The target is a YmaF-like protein from Bacillales, possibly a single domain of it. Its binding site is a patch of strands and adjoining loops, engaged here by a 120-residue nanobody. All structures and binding effects described are computed, and none has been measured. Residues are numbered sequentially along each chain, not by an antibody scheme.

Target sequence: MEIPVTGFVVNNNDSDSEHSHILYLTSWNGIPIHVHEFKGVTSFDVGHDHRYASKTEPAPSGVQHVHRYCTFTSVDNEHRHLIKGVTGPAIPLRGGGHFHCFEGCTTVSGAIPHTHEYSGKTGDALDC

Starting nanobody: QVQLQESGGGSVQAGGSLRLSCVASGSYISGYFMDWYRQAPGKQRELVAGIDIFGATTYGDFVKGRFTISRDNAKNTVYLQMDSLKPEDTAVYYCAAIDKDSDSPEPNYWGHGTQVTVSS

The site includes target strand residues A53 to K55, R68 to F72, L82 and K84, along with loop residues such as E57 and R80. Mutations are always in the nanobody. Each variant is built on and compared with the reference, the best design so far, which is initially the starting sequence.

The first variant combines D35E in CDR1 with S102A in CDR3. Binder D35 forms a salt bridge with target R80, and S102 makes a backbone hydrogen bond with target K84. The pair is strongly disfavored by the calculation, and no reliable binding pose emerges. The longer acid may misalign the salt bridge, but its effect cannot be separated from the loss of the serine hydroxyl.

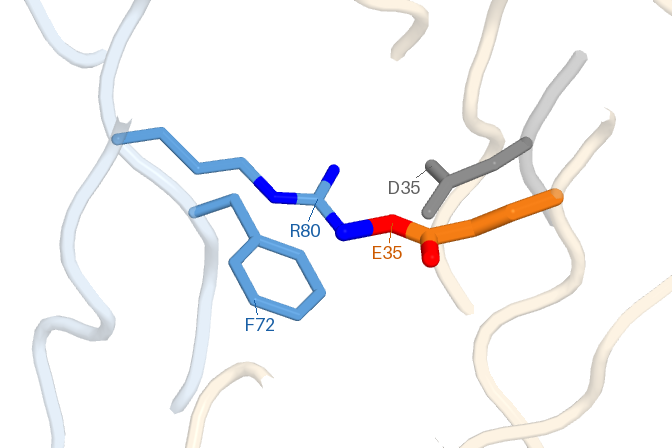
D35E is shown near target F72 and R80, with the old side chain in gray, the new one in orange and target residues in blue. The close-ups each come from a single predicted structure, whose polar contacts are dashed; the text counts only contacts that most of the models share.

D52H and F54D are made together in CDR2, where D52 hydrogen-bonds to target S54 and T71 and F54 rests against target K55 and T56. This variant ranks far worse and cannot be placed on the target with confidence. Either the bulky ring at 52 or the exchange of a packing group for a charge at 54 could be responsible.

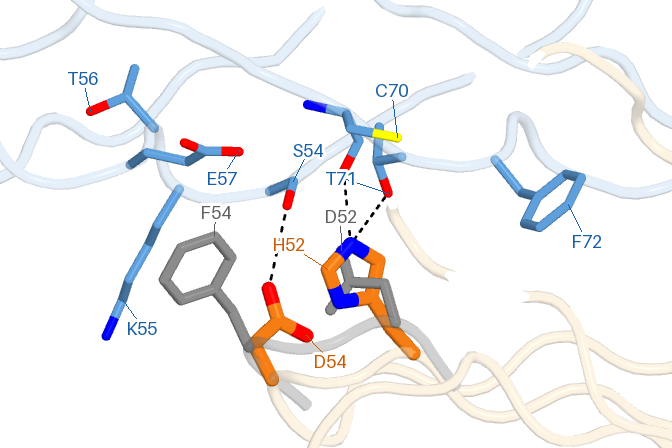
D52H and F54D are shown with target S54 to E57 and C70 to F72.

F54M alone replaces the ring that lies on target K55 and T56. The predicted effect is positive, and the variant becomes the reference. M54 keeps only the K55 contact, but binder D52 now packs against target T71, and binder I53 against target E57 and C70. Binder T58 and P105 lose their contacts with target S74 and F72, respectively. A flexible, unbranched side chain may let CDR2 settle more closely onto the strands.

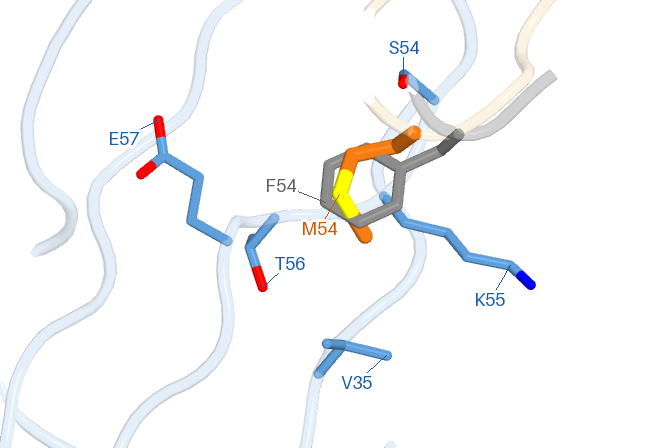
F54M is shown with target S54, K55, T56 and E57.

D52G removes the side chain bonded to target S54 and T71, while S102T alters the residue whose backbone binds target K84. The result is far inferior by the score. G52 makes no lasting contact, T102 only grazes target L82 and K84, and binder I53 loses its packing. The missing hydrogen bonds at both positions plausibly contribute.

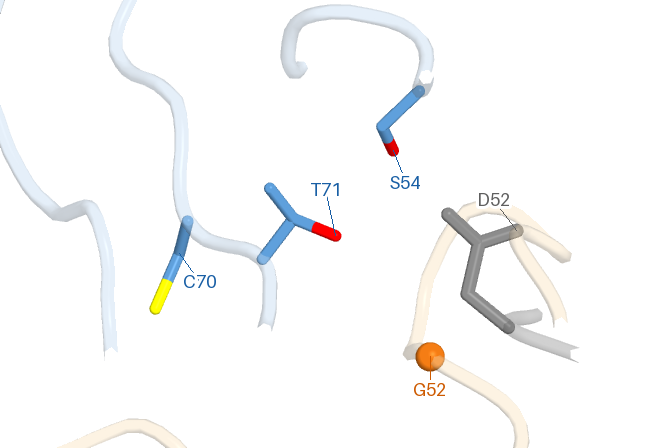
D52G is shown with target S54, C70 and T71.

I51M changes a CDR2 residue that just brushes target F72, and S102W changes the backbone partner of target K84. Together they are expected to hurt binding. M51 has no stable contact, W102 loses the hydrogen bond, and binder I53 leaves target C70. The large indole may displace the CDR3 backbone, although M51 could share the blame.

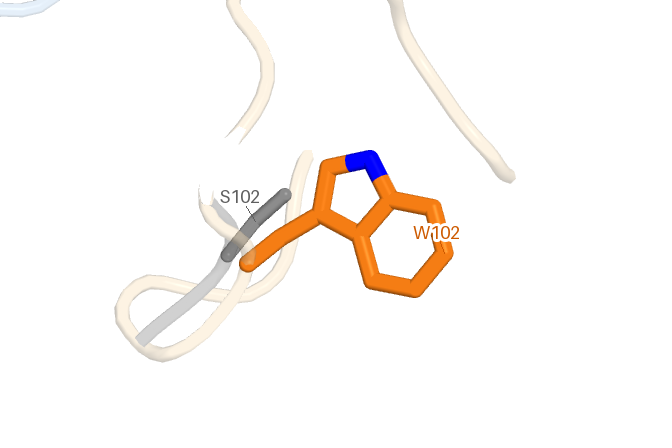
S102W is shown with no target residue close enough to be drawn.

F33I is paired with D52E. In CDR1, F33 sits against target C70, T71, F72 and L82, while D52 bonds to target S54 and T71. The calculation heavily disfavors this variant and finds no dependable pose. Isoleucine may cover the largely nonpolar patch less well than a flat ring, and glutamate may overreach its partners.

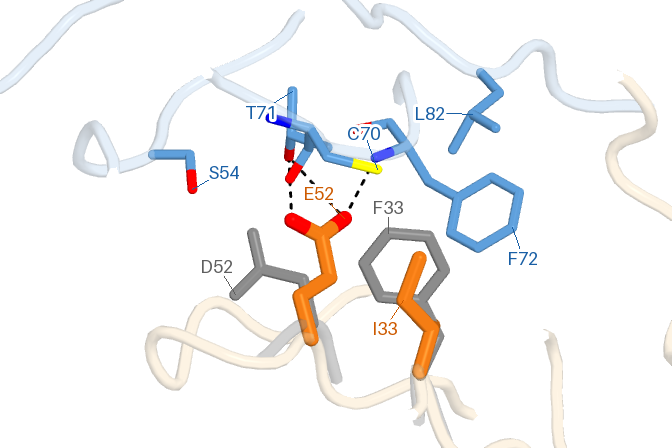
F33I and D52E are shown with target S54, C70, T71, F72 and L82.

K100P, in CDR3, replaces a lysine that forms a salt bridge with target E57 while lying near the like-charged target R68. It ranks worse. P100 makes a backbone hydrogen bond with target K84, but the salt bridge and the packing of binder I53 disappear. Pairing with E57 appears to be worth more than relief from repulsion by R68.

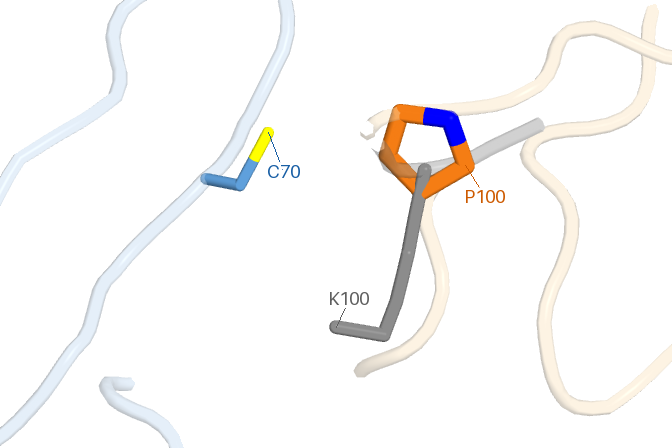
K100P is shown with target C70.

D52E alone adds one methylene to the acid that binds target S54 and T71. The predicted effect is strongly negative. E52 retains T71 and bonds to the backbone of target F72, but gives up S54, and binder I53 and M54 both lose their packing. Since the charge is unchanged, length is the likely problem: glutamate seems to hold CDR2 away from the surface.

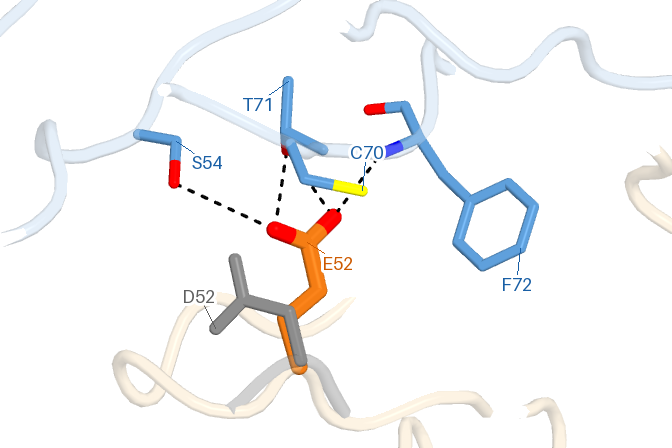
D52E is shown with target S54, C70, T71 and F72.

M54L exchanges the methionine on target K55 for a branched residue of similar size. It is markedly inferior by the score. L54 still touches K55, yet the packing that binder D52 and I53 gained with F54M is gone. This suggests that methionine's shape and flexibility matter more than hydrophobicity alone.

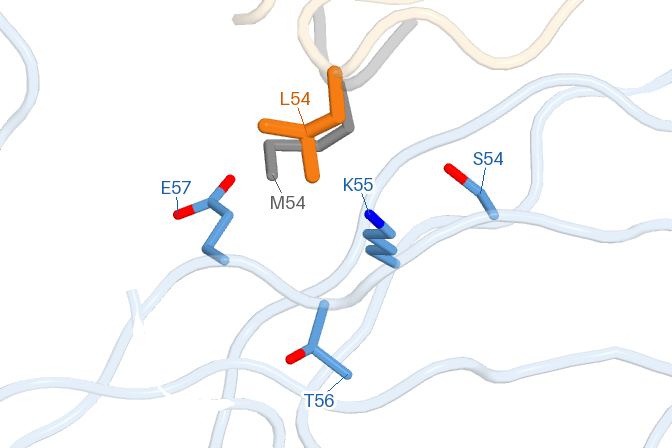
M54L is shown with target S54, K55, T56 and E57.

F33D and K100V replace, respectively, the ring on target C70, T71, F72 and L82 and the lysine paired with target E57. The variant ranks far below the reference and yields no trustworthy pose. Placing an acid on a nonpolar patch and removing a salt bridge could each be costly.

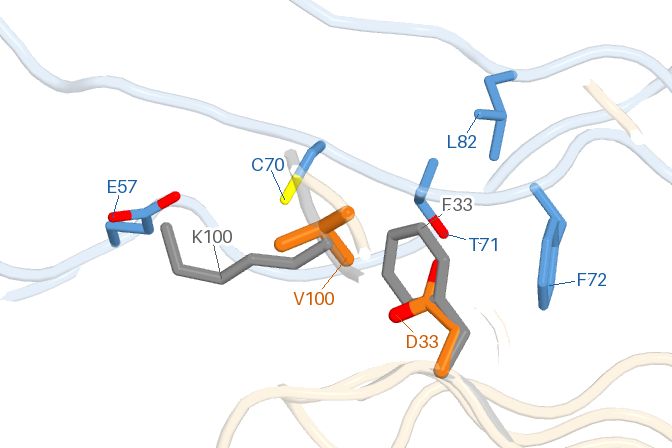
F33D and K100V are shown with target E57, C70, T71, F72 and L82.

K100R puts a different base in place of the lysine near target E57 and R68. It is favored by the calculation and is carried forward in the new reference. R100 keeps both the salt bridge and the proximity to R68, so the contacts alone do not explain the gain. Its longer reach and broad guanidinium group may engage E57 with better geometry.

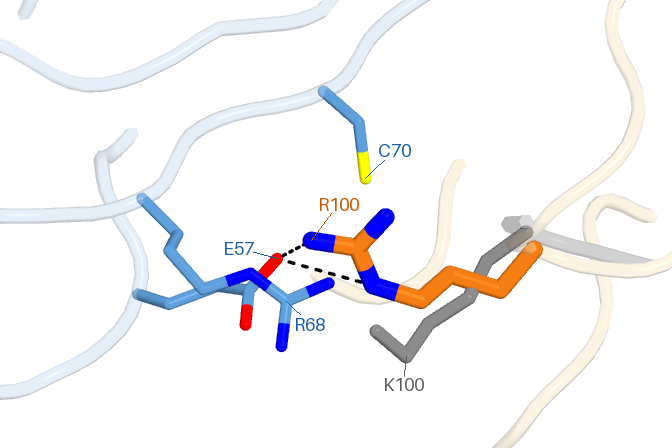
K100R is shown with target E57, R68 and C70.

D101Y alters a CDR3 residue whose backbone hydrogen-bonds to target K84. The mutation is expected to hurt, although Y101 preserves that bond. One possible explanation is that an acid better suits the neighboring positive charges of target R68 and K84.

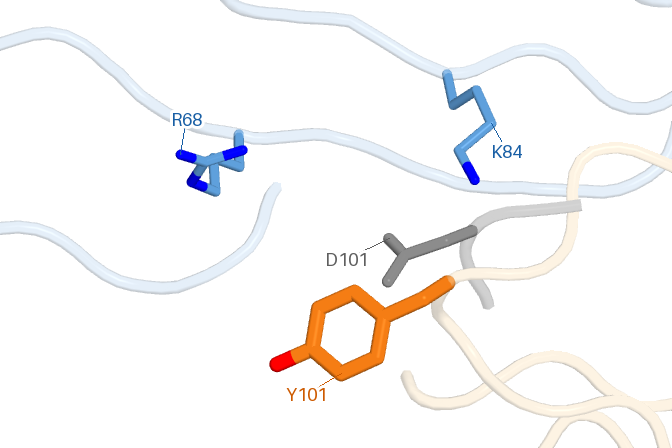
D101Y is shown with target R68 and K84.

I53L is combined with S104T. In CDR2, I53 packs against target E57 and C70, whereas S104 in CDR3 only skims target L82. This variant is superior by the score, and both mutations enter the reference. L53 retains C70 but not E57, T104 lightly touches target L82 and T107, and binder R100 gains packing on target R68. Leucine may leave more room for that arginine, but neither mutation is tested separately.

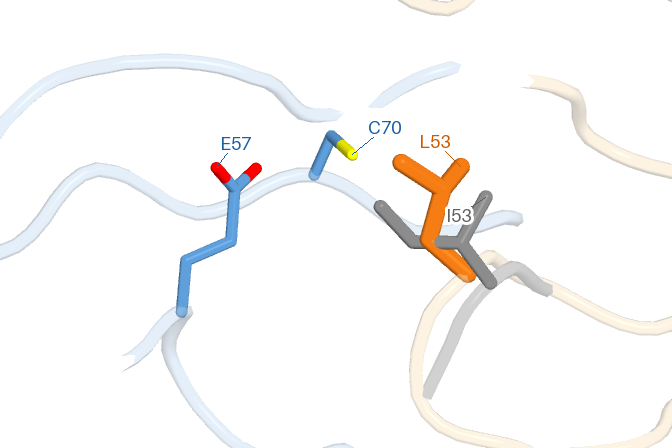
I53L is shown with target E57 and C70.

F33K and R100I come next. F33 covers target C70, T71, F72 and L82, and R100 pairs with target E57 while lying along R68 and C70. The predicted effect is large and negative. The pose shifts, with K33 keeping all but T71 and I100 making only glancing contact with target Y24 and K84. Binder L53 leaves C70, and a salt bridge between binder D101 and target R68 is lost. Both a charge on the nonpolar patch and the missing E57 pairing may contribute.

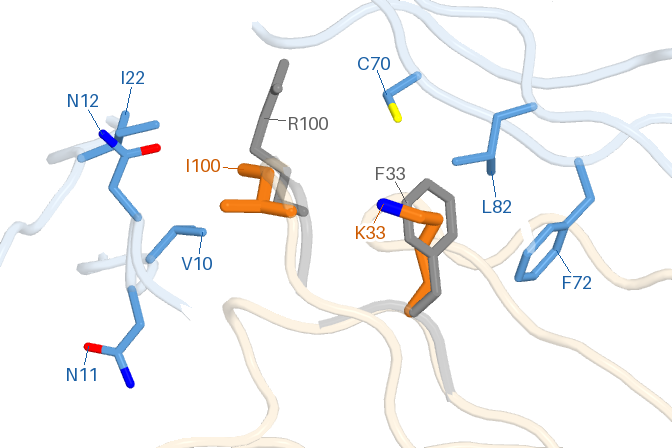
F33K and R100I are shown with target residues including I22, C70, F72 and L82.

R100M alone substitutes a long, neutral side chain for the arginine that contacts target E57, R68 and C70. It ranks much worse. M100 makes only a backbone hydrogen bond with target K84, and binder L53 and D101 again lose C70 and R68. As with proline, the loss of charge is the likely cause, and length does not seem to compensate.

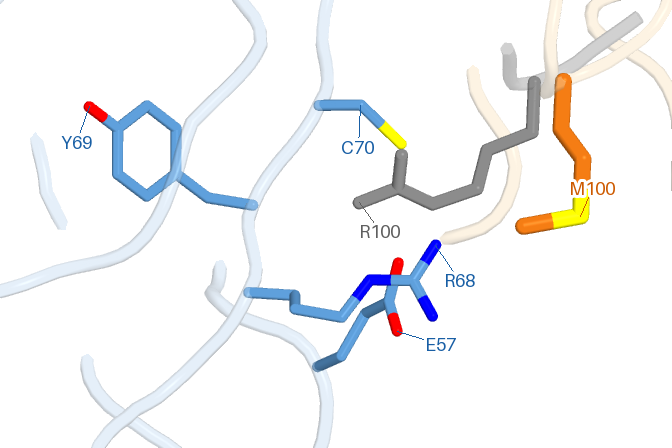
R100M is shown with target E57, R68, Y69 and C70.

F33Y adds a hydroxyl to the ring on target C70, T71, F72 and L82, and S102G strips the side chain from the backbone partner of target K84. The combination is expected to hurt binding considerably. Y33 hydrogen-bonds to the C70 backbone and G102 keeps its K84 bond, but binder L53 and R100 lose their packing. The hydroxyl may crowd the area around C70, or glycine may loosen CDR3.

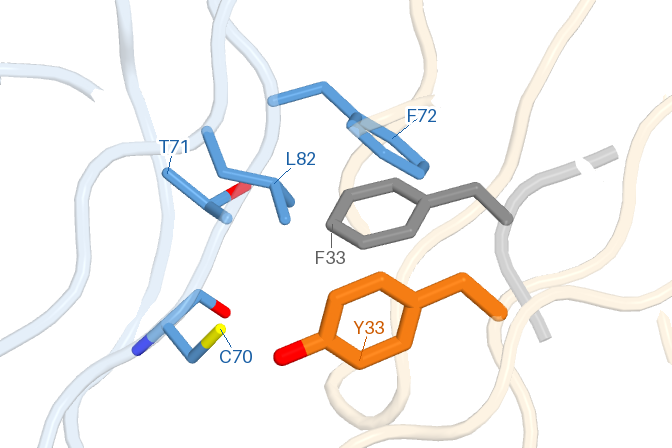
F33Y is shown with target C70, T71, F72 and L82.

G31S adds a small side chain at a CDR1 position that has no persistent target contact. The predicted effect is essentially neutral, and the reference is retained. S31 also stays clear of the target, which probably accounts for the result.

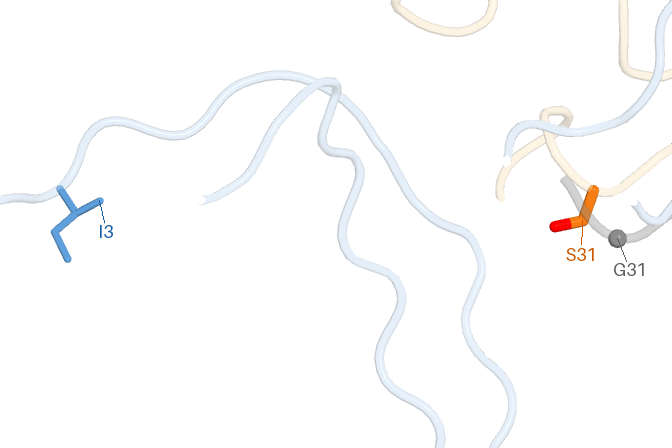
G31S is shown with target I3.

The best design overall carries I53L, F54M, K100R and S104T. It ranks far better than the starting nanobody, and its interface is predicted with confidence.

Final nanobody: QVQLQESGGGSVQAGGSLRLSCVASGSYISGYFMDWYRQAPGKQRELVAGIDLMGATTYGDFVKGRFTISRDNAKNTVYLQMDSLKPEDTAVYYCAAIDRDSDTPEPNYWGHGTQVTVSS

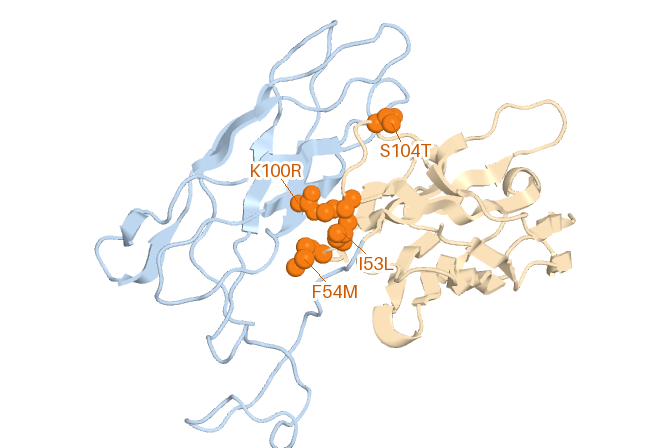
The final complex is shown with the target in pale blue, the nanobody in pale orange and the mutated side chains as orange spheres.

Against this target, the predictions favor a nonpolar center bordered by well-placed polar groups. Binder F33, L53 and I98 cover the patch formed by target C70, F72 and L82. Every variant that replaces F33 fares poorly, though each carries a second mutation. In CDR2, the calculation prefers a short acid at 52 to bond with target S54 and T71, and a flexible methionine at 54 against target K55. Position 100 calls for a positive charge facing target E57, preferably arginine. Binder acids D35, D101 and D103 pair with target R80, R68 and K84, respectively, and S102 adds a backbone bond to K84, although its side chain is never tested alone. The changes most clearly to be avoided are a longer acid at 52, leucine at 54, a neutral residue at 100 and tyrosine at 101.